A tryptophan sits in the middle of this site, on a target helix that also offers methionines, a leucine and two aspartates. Strand and loop residues flank that helix, among them a glutamate, a histidine and a lysine. The target is the GyrI-like domain-containing protein from Virgibacillus soli, possibly one domain of it. The binder is a 92-residue minibinder that meets the site with its third and fourth helices and the loop leading into the third. Nothing here was measured: the structures, and the verdicts on binding, were all computed by a model judging its own interfaces.

Target sequence: MKPYLEYMQPFTFRSFAHKQLGYHLFYDIWMDALKYMDLIHNSILMAVIDEASTYMVGIKLQPQCNGEFYSGNMYYSVYHYGQIESIKDTYIKMYQHWIPQNGLKVKQGAVLEIYEKHRPVKISIPIERSSNVVC

Starting design, the first template: MRRIRLEDFDDDDDDVEELIDDLLDFIKEVKKEKEEYYEEDPLFYFQLKQMIKRLKRLKKELKENGKDSEELKKYIKQYQKYMIKFIEYYEE

The predicted pose of the binder on its target:
Amino acid sequence: MKPYLEYMQPFTFRSFAHKQLGYHLFYDIWMDALKYMDLIHNSILMAVIDEASTYMVGIKLQPQCNGEFYSGNMYYSVYHYGQIESIKDTYIKMYQHWIPQNGLKVKQGAVLEIYEKHRPVKISIPIERSSNVVC
Amino acid sequence: MRRIRLEDFDDDDDDVEELIDDLLDFIKEVKKEKEEYYEEDPLFYFQLKQMIKRLKRLKKELKENGKDSEELKKYIKQYQKYMIKFIEYYEE
């Protein structure tokens, strides 16, 4: 499991469902997304975690589409290997170990979880561009 | 590798509990086949587990709230449709 820096171009996010993080367990947000399976064939499935700890699931669209626009940004990304239920362990490693160890600064903004077919989930945390020295 | 189609499941209005049991058996079989390979599609495997949990809840709700709830029957049949499409997506 090796994190890396990447720049992501602007995109638009169309949300299908949302849930406040910290609210327990009896709500299955991804089941609500099943209604939109026909849209998923042509789009990248993703989750967006905003600054209010709202977990939103939906699809990534071209930046000119209708939806919530996200400007281009630098991210610190890693593929999470293992079951989805263990994703918290990867977040802990990123925030408490890898980001500080590499001298990175977390930028205010949305955290992304990118779900491509036949790939591990990618976690992308926004970082401040002015605080890093890219070698 | 097993493929299913929507027409493989009976949509008789009188047998909603039997439909839930058939779906549970099917999803559990798919989950068992994917257990060793879950890292290939971790969201797929996660969703299979969540489908089982929701079907068990729906079965309990059907028993507690009566078999004549038309709204619940409609939801279960729509859920079946999306479950099958989801599985077909990952098995293509």

The first round paired Y38G, in the binder's loop before helix 3, with Q50K on helix 3. Once Y38G/Q50K was made, the binder was predicted to grip the target about as tightly as the template did, so the template stayed. Y38 had packed on the target's G82 and Q83, and Q50 on its D28. The model settled on no clear position for the variant, so its new contacts are unknown. Lysine could in principle pair with D28, which may have offset the lost tyrosine ring, but the round can't separate the two.

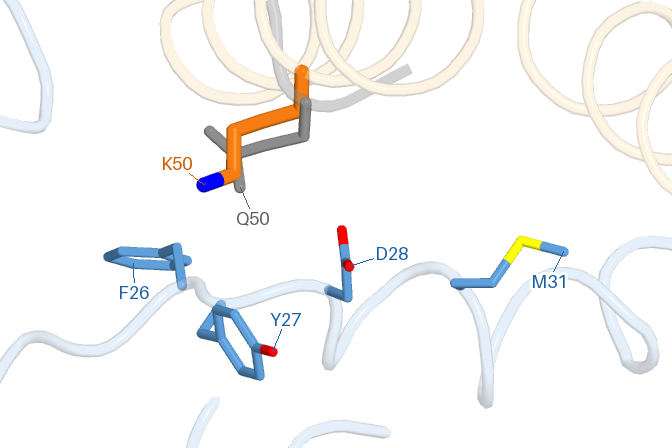
Close-up of Q50K near the target's F26, Y27, D28 and M31, with the old side chain in gray, the new one in orange and the target's residues in blue. In every panel, a dashed line is a polar contact in that particular model; the text goes by what most predictions agree on, which may be fewer bonds.

The next round combined Y38H in the loop, L43A on helix 3 and Y89F on helix 4. With Y38H/L43A/Y89F, the overall complex was predicted to be more loosely bound, and the template was kept. The binder's L43 had packed on the target's W30 and Y115, while Y89 had packed on M37, I40 and K117 and hydrogen-bonded to K117 through its backbone. No reliable placement came out for the variant. Alanine is much smaller than leucine and probably filled less of the space beside W30, though any of the three mutations could have done the damage.

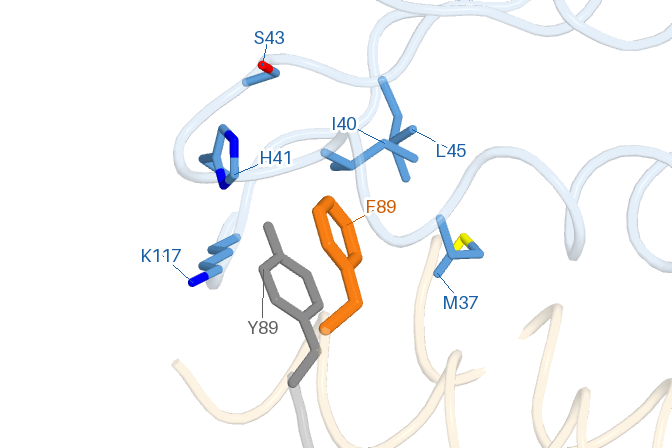
Close-up of Y89F with the target's M37, I40, H41, S43, L45 and K117.

Y38 and L43 were then mutated together again, as Y38F/L43Q. In the presence of Y38F/L43Q, binding to the target was predicted to be diminished, and the template stood. Phenylalanine keeps the ring of the binder's Y38 but loses its hydroxyl, beside the target's G82 and Q83. Glutamine puts a polar group where L43 had packed on W30 and Y115. That polarity is the likelier fault, but this is only an inference, since the variant's pose was uncertain.

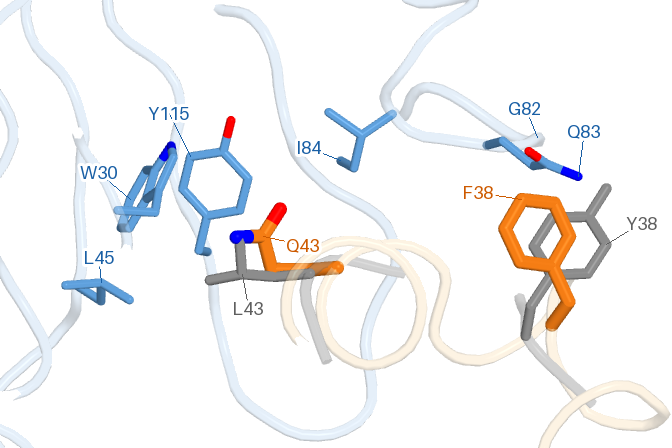
Close-up of L43Q and Y38F, laid onto the earlier design's pose, with the target's W30, L45, G82, Q83, I84 and Y115.

This round took R54Y on helix 3 and Y90T near the end of helix 4. Once R54Y/Y90T was made, the binder was predicted to grip the target more loosely than the template did, and the template was kept. The binder's R54 had made only slight contact with the target's D28 and M31, whereas Y90 had packed on K117. Threonine has no ring to lay against the lysine, which may account for the loss. The model gave no dependable view of what replaced these contacts.

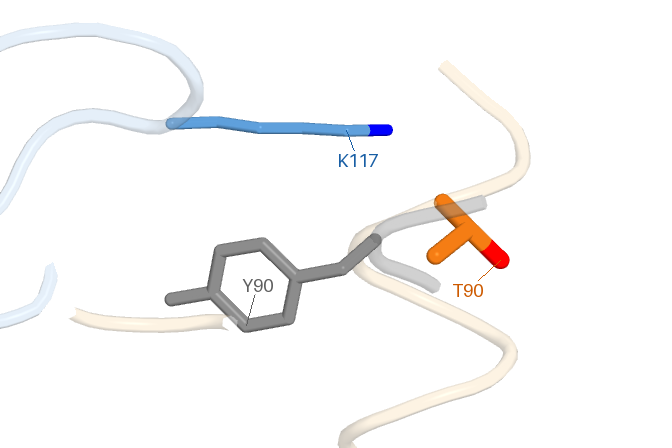
Close-up of Y90T, laid onto the earlier design's pose, with the target's K117.

E39D in the loop and K49N on helix 3 came next. With E39D/K49N, the overall complex was predicted to be more loosely bound, so the template did not change. K49 of the binder had formed a salt bridge with the target's E85 and a hydrogen bond to Q83. Asparagine carries no charge, so it could not have kept that salt bridge, a probable reason for the drop. E39 had only grazed G82, and the new pose was unclear.

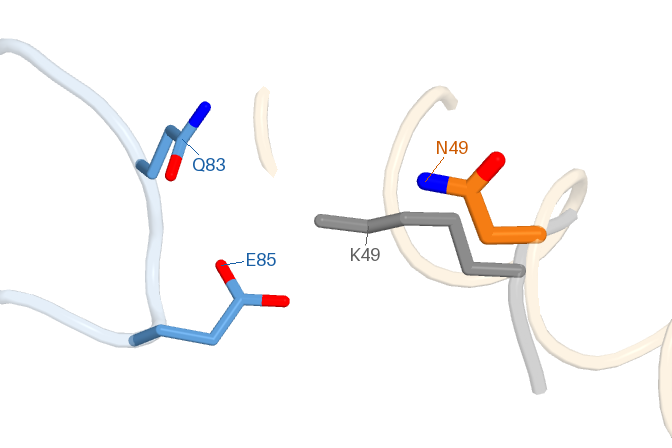
Close-up of K49N with the target's Q83 and E85.

A triple followed: Y38N and E40Y in the loop, with Y89W on helix 4. In the presence of Y38N/E40Y/Y89W, binding to the target was predicted to be diminished, and the template remained. Y38N removed the ring that had packed on the target's G82 and Q83. E40 had made slight contact with H118 and R119, and Y89 had lain against M37, I40 and K117. Tryptophan is bulkier than tyrosine and may have fitted poorly there, but with no trustworthy pose the three effects stay tangled.

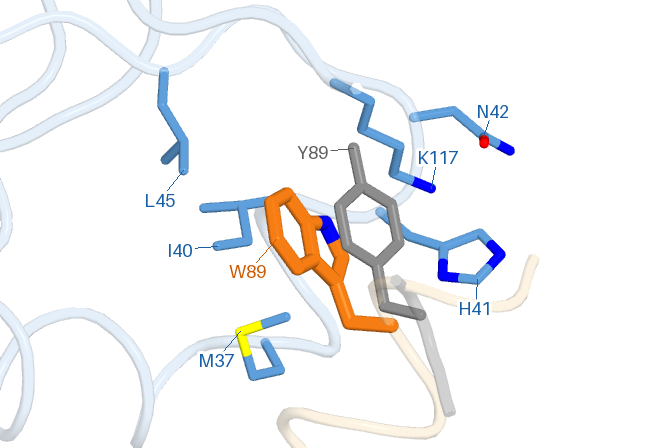
Close-up of Y89W with the target's M37, I40, H41, N42, L45 and K117.

Next were D41P, at the end of the loop, and F46V on helix 3. Once D41P/F46V was made, the binder was predicted to grip the target more loosely than the template did, and the template held. The binder's D41 had hydrogen-bonded to the target's H118, to both its side chain and its backbone. Proline's side chain cannot form such bonds, which probably cost binding. F46 had packed on I84 and E85, and valine is smaller and has no ring. The model did not place the variant with any certainty.

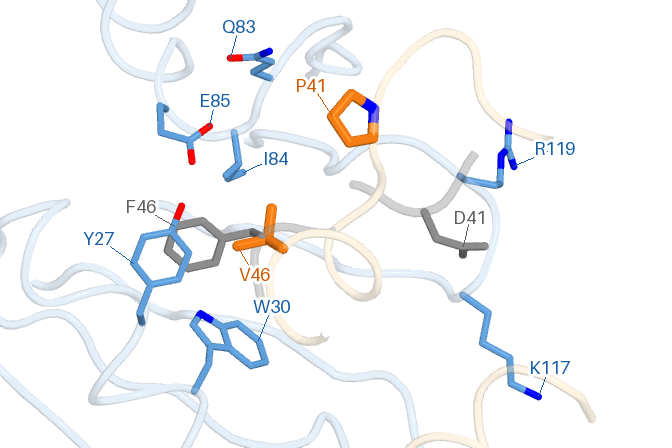
Close-up of F46V and D41P with the target's Y27, W30, Q83, I84, E85, K117 and R119.

Q47M and R57E, both on helix 3, were made together. With Q47M/R57E, the overall complex was predicted to be much more tightly bound, and this design became the template. The binder's Q47 had packed on the target's W30 and M31; M47 kept both and added L34. Methionine's greasy side chain plausibly suits those neighbors better than a polar glutamine. R57 had only brushed F26, and E57 touched nothing steadily. Elsewhere Q50 gained packing on M31, and M51 on L34.

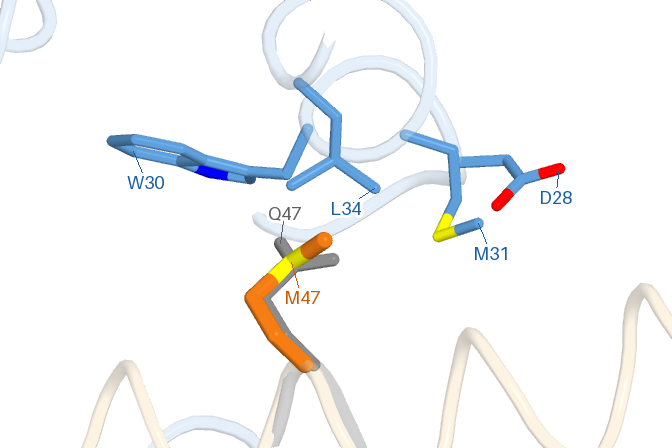
Close-up of Q47M with the target's D28, W30, M31 and L34.

On the new template, the round tried Y38Q in the loop and P42Y at the start of helix 3. In the presence of Y38Q/P42Y, binding to the target was predicted to be diminished, and the template stayed. Y42 on the binder packed on the target's Y81 and G82 as well as P42's old partners, I84 and P120, and hydrogen-bonded to the backbone of G82. Q38, however, barely reached Q83, and K49 lost its hydrogen bond to that residue. Those losses may have outweighed the gains.

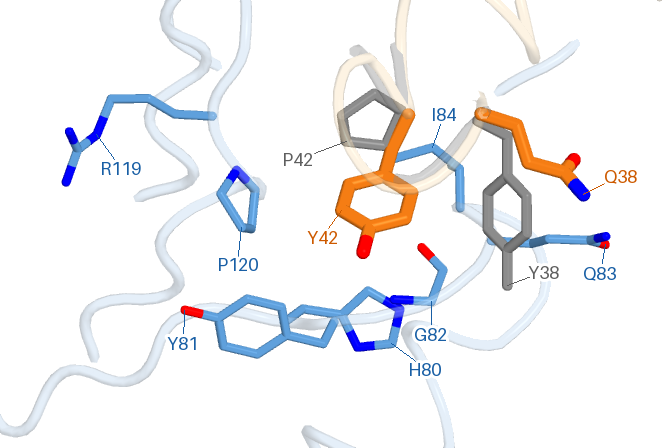
Close-up of P42Y and Y38Q with the target's H80, Y81, G82, Q83, I84, R119 and P120.

Y82N on helix 4 was paired with E92Q at the binder's far end. Once Y82N/E92Q was made, the binder was predicted to grip the target more tightly than the template did, and it became the template. The direct contacts don't explain this. N82 kept L34 of the target but lost K35, and Q92 gave up a hydrogen bond to H41 and a salt bridge with K117. Nearby, the binder's K85 gained packing on M37 and Y89 on L45, which may have compensated.

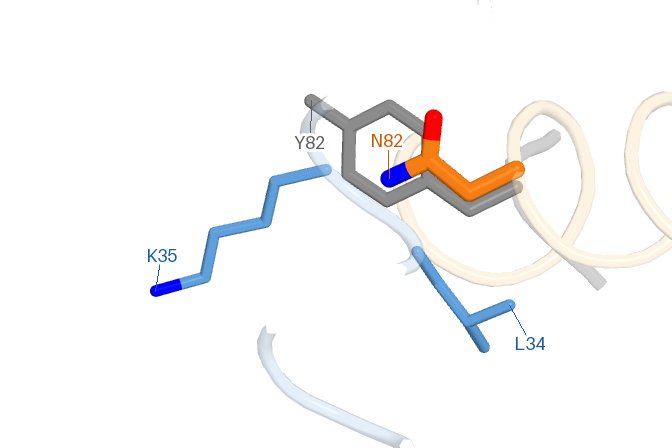
Close-up of Y82N with the target's L34 and K35.

The loop mutations Y38N and E39L were now joined by Y89W on helix 4. With Y38N/E39L/Y89W, the overall complex was predicted to be much more loosely bound, and the template was kept. N38 held no steady contact, and L39 lost E39's hydrogen bond to the backbone of the target's G82. W89 kept M37, I40 and K117 but lost H41, N42, L45 and a side-chain hydrogen bond to the backbone of S43. Y90 gained contact with H118, yet M51 and R54 both came off M31. The widespread losses fit the large drop, without singling out one mutation.

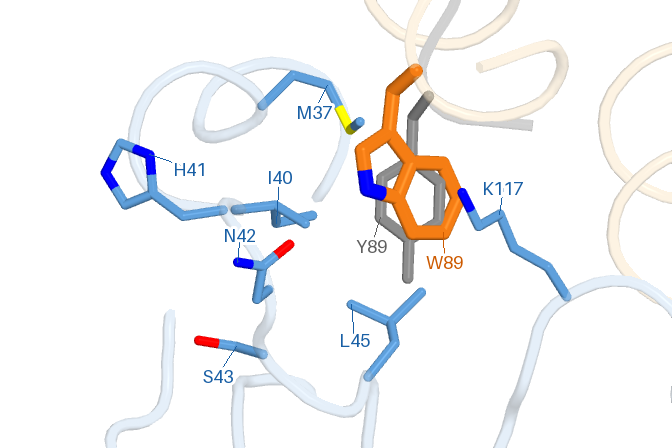
Close-up of Y89W with the target's M37, I40, H41, N42, S43, L45 and K117.

Three helix 3 mutations went in together: L43V, F46W and R54W. In the presence of L43V/F46W/R54W, binding to the target was predicted to be greatly diminished, and the template stood. V43 traded the target's W30 for I84 while keeping Y115. W46 gained Y27 and W30 but lost F26, and W54 still packed on M31. Larger rings made contacts here without a predicted benefit. The binder's M51 lost M31, and Y89 lost L45 and its bond to S43, which may be where the cost arose.

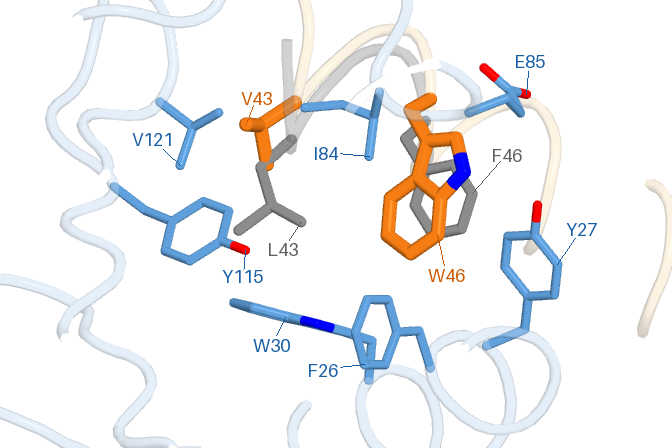
Close-up of F46W and L43V with the target's F26, Y27, W30, I84, E85, Y115 and V121.

L43K, F46L and R54Q altered the same three positions. Once L43K/F46L/R54Q was made, the binder was predicted to grip the target far more loosely than the template did, and the template remained. Lysine brought a charge to the place where the binder's L43 had packed on the target's W30 and Y115, a likely mismatch. Leucine at 46 stayed greasy but gave up the ring that had touched F26, I84 and E85. R54 had packed on M31. No firm pose emerged to show what remained.

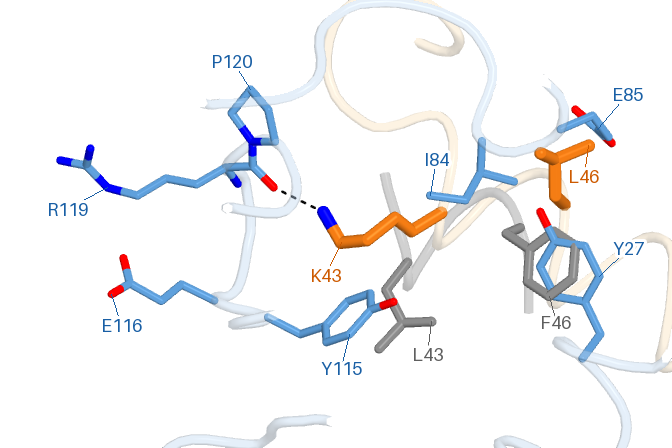
Close-up of L43K and F46L with the target's Y27, I84, E85, Y115, E116, R119 and P120.

L43R and Q50I on helix 3 were combined with K85S on helix 4. With L43R/Q50I/K85S, the overall complex was predicted to be much more loosely bound, so the template was retained. The binder's K85 had formed a salt bridge with the target's D38 and packed on M37; serine is short and uncharged, so that pairing had to go. L43R also set a charge beside W30 and Y115, and Q50 had packed on M31. Either charge change could have contributed, and the variant's position was too uncertain to tell.

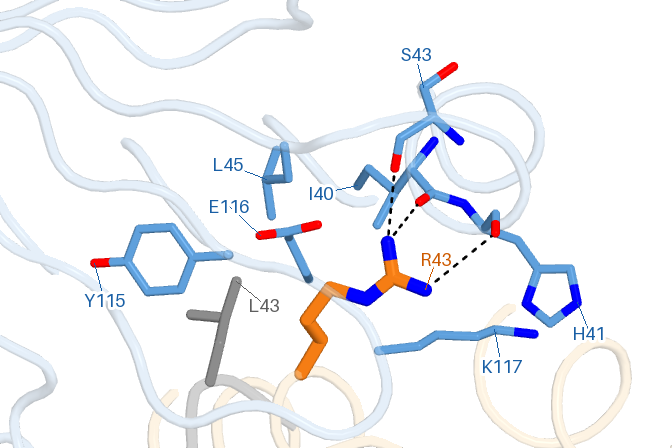
Close-up of L43R with the target's I40, H41, S43, L45, Y115, E116 and K117.

F46D and K53L on helix 3 were made with M83I on helix 4. In the presence of F46D/K53L/M83I, binding to the target was predicted to be greatly diminished, and the template held. The binder's F46 had packed on the target's F26, I84 and E85. Aspartate swaps that ring for a negative charge near E85, which is probably unfavorable. K53 had no steady contact and M83 only a faint one with M31 and L34, so F46D is the chief suspect, though unproven without a clear pose.

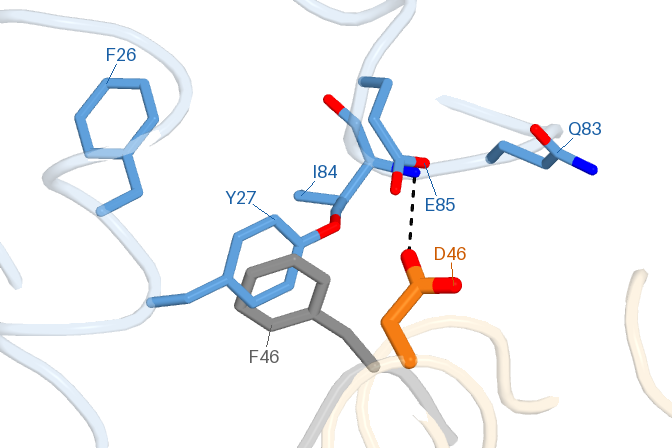
Close-up of F46D with the target's F26, Y27, Q83, I84 and E85.

L6E on helix 1, Q50R on helix 3 and Q80M on helix 4 formed the next set. Once L6E/Q50R/Q80M was made, the binder was predicted to grip the target more tightly than the template did, and it became the template. R50 of the binder kept the target's M31 and added packing and a salt bridge with D28. That charge pairing is the likeliest source of the gain, since positions 6 and 80 made no steady contact before or after. D41 lost its packing on H118.

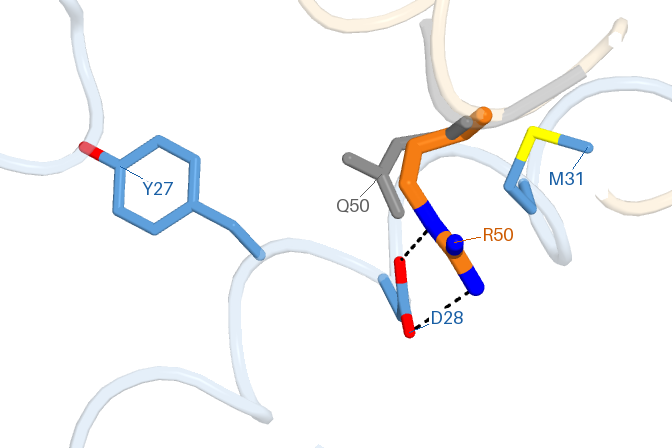
Close-up of Q50R with the target's Y27, D28 and M31.

R2K near the binder's start was joined by R54K on helix 3 and F86L on helix 4. With R2K/R54K/F86L, the overall complex was predicted to be much more loosely bound, and the template stayed. L86 still packed on the target's L34 and M37, but without an aromatic ring. K54 only grazed M31, while position 2 touched nothing steadily in either design. E40 lost its backbone hydrogen bond with H118, and M51 lost L34. These changes seem modest for so large a drop, so the contacts explain it only in part.

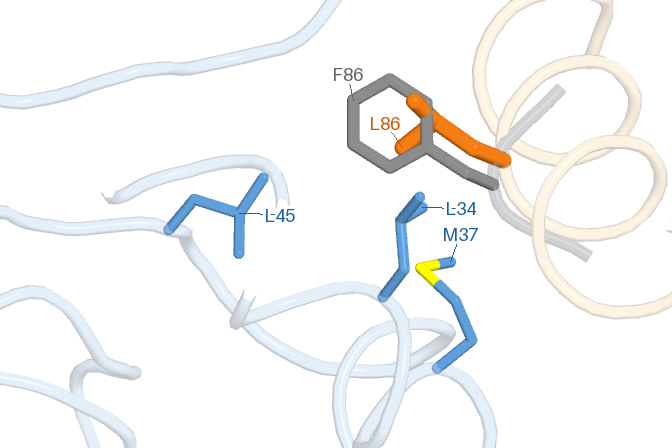
Close-up of F86L with the target's L34, M37 and L45.

The best design of the run was therefore the template carrying Q47M, R57E, Y82N, E92Q, L6E, Q50R and Q80M. It was predicted to bind far more tightly than the starting design, though whether it binds at all is unknown.

Final design: MRRIREEDFDDDDDDVEELIDDLLDFIKEVKKEKEEYYEEDPLFYFMLKRMIKRLKELKKELKENGKDSEELKKYIKQYMKNMIKFIEYYEQ

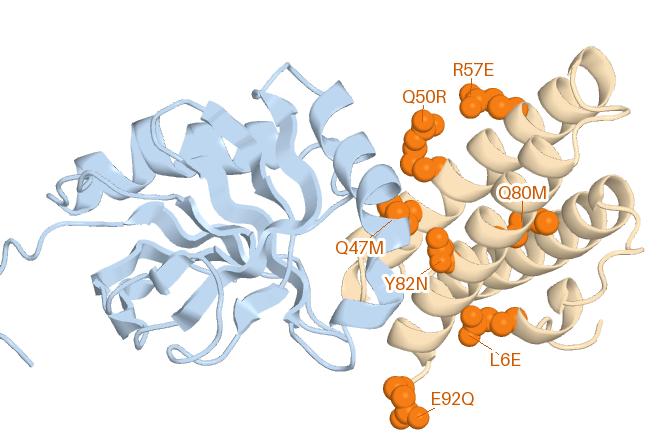
The whole final complex, with the target in pale blue, the binder in pale orange and the side chains that differ from the start as orange spheres.

For this target, the predictions favor a greasy center with charges placed around it. On helix 3, binder positions 43, 46 and 47 carry that center against the target's W30, M31, L34, I84 and Y115. Leucine at 43 and phenylalanine at 46 outlasted every replacement tried, whether smaller, polar, charged or, at 46, larger, though always in company with other mutations. Methionine suited 47. On helix 4, F86 and Y89 looked worth keeping, with the same caution; Y89 also reaches the strand and K117.

Around the center, the predictions favor positive side chains facing the target's acids: arginine at 50 for D28, lysine at 49 for E85 and lysine at 85 for D38. Q50K, tried alongside the loss of Y38, gave no predicted gain, so charge alone may not be enough. In the loop, Y38 over G82 and Q83 and D41 at H118 look worth holding, though Y38G came out level in its one pairing. What to avoid is polar or charged groups at 43, a negative charge at 46, and extra bulk added merely to gain contacts. Y82N is a reminder that a smaller side chain can accompany a predicted improvement.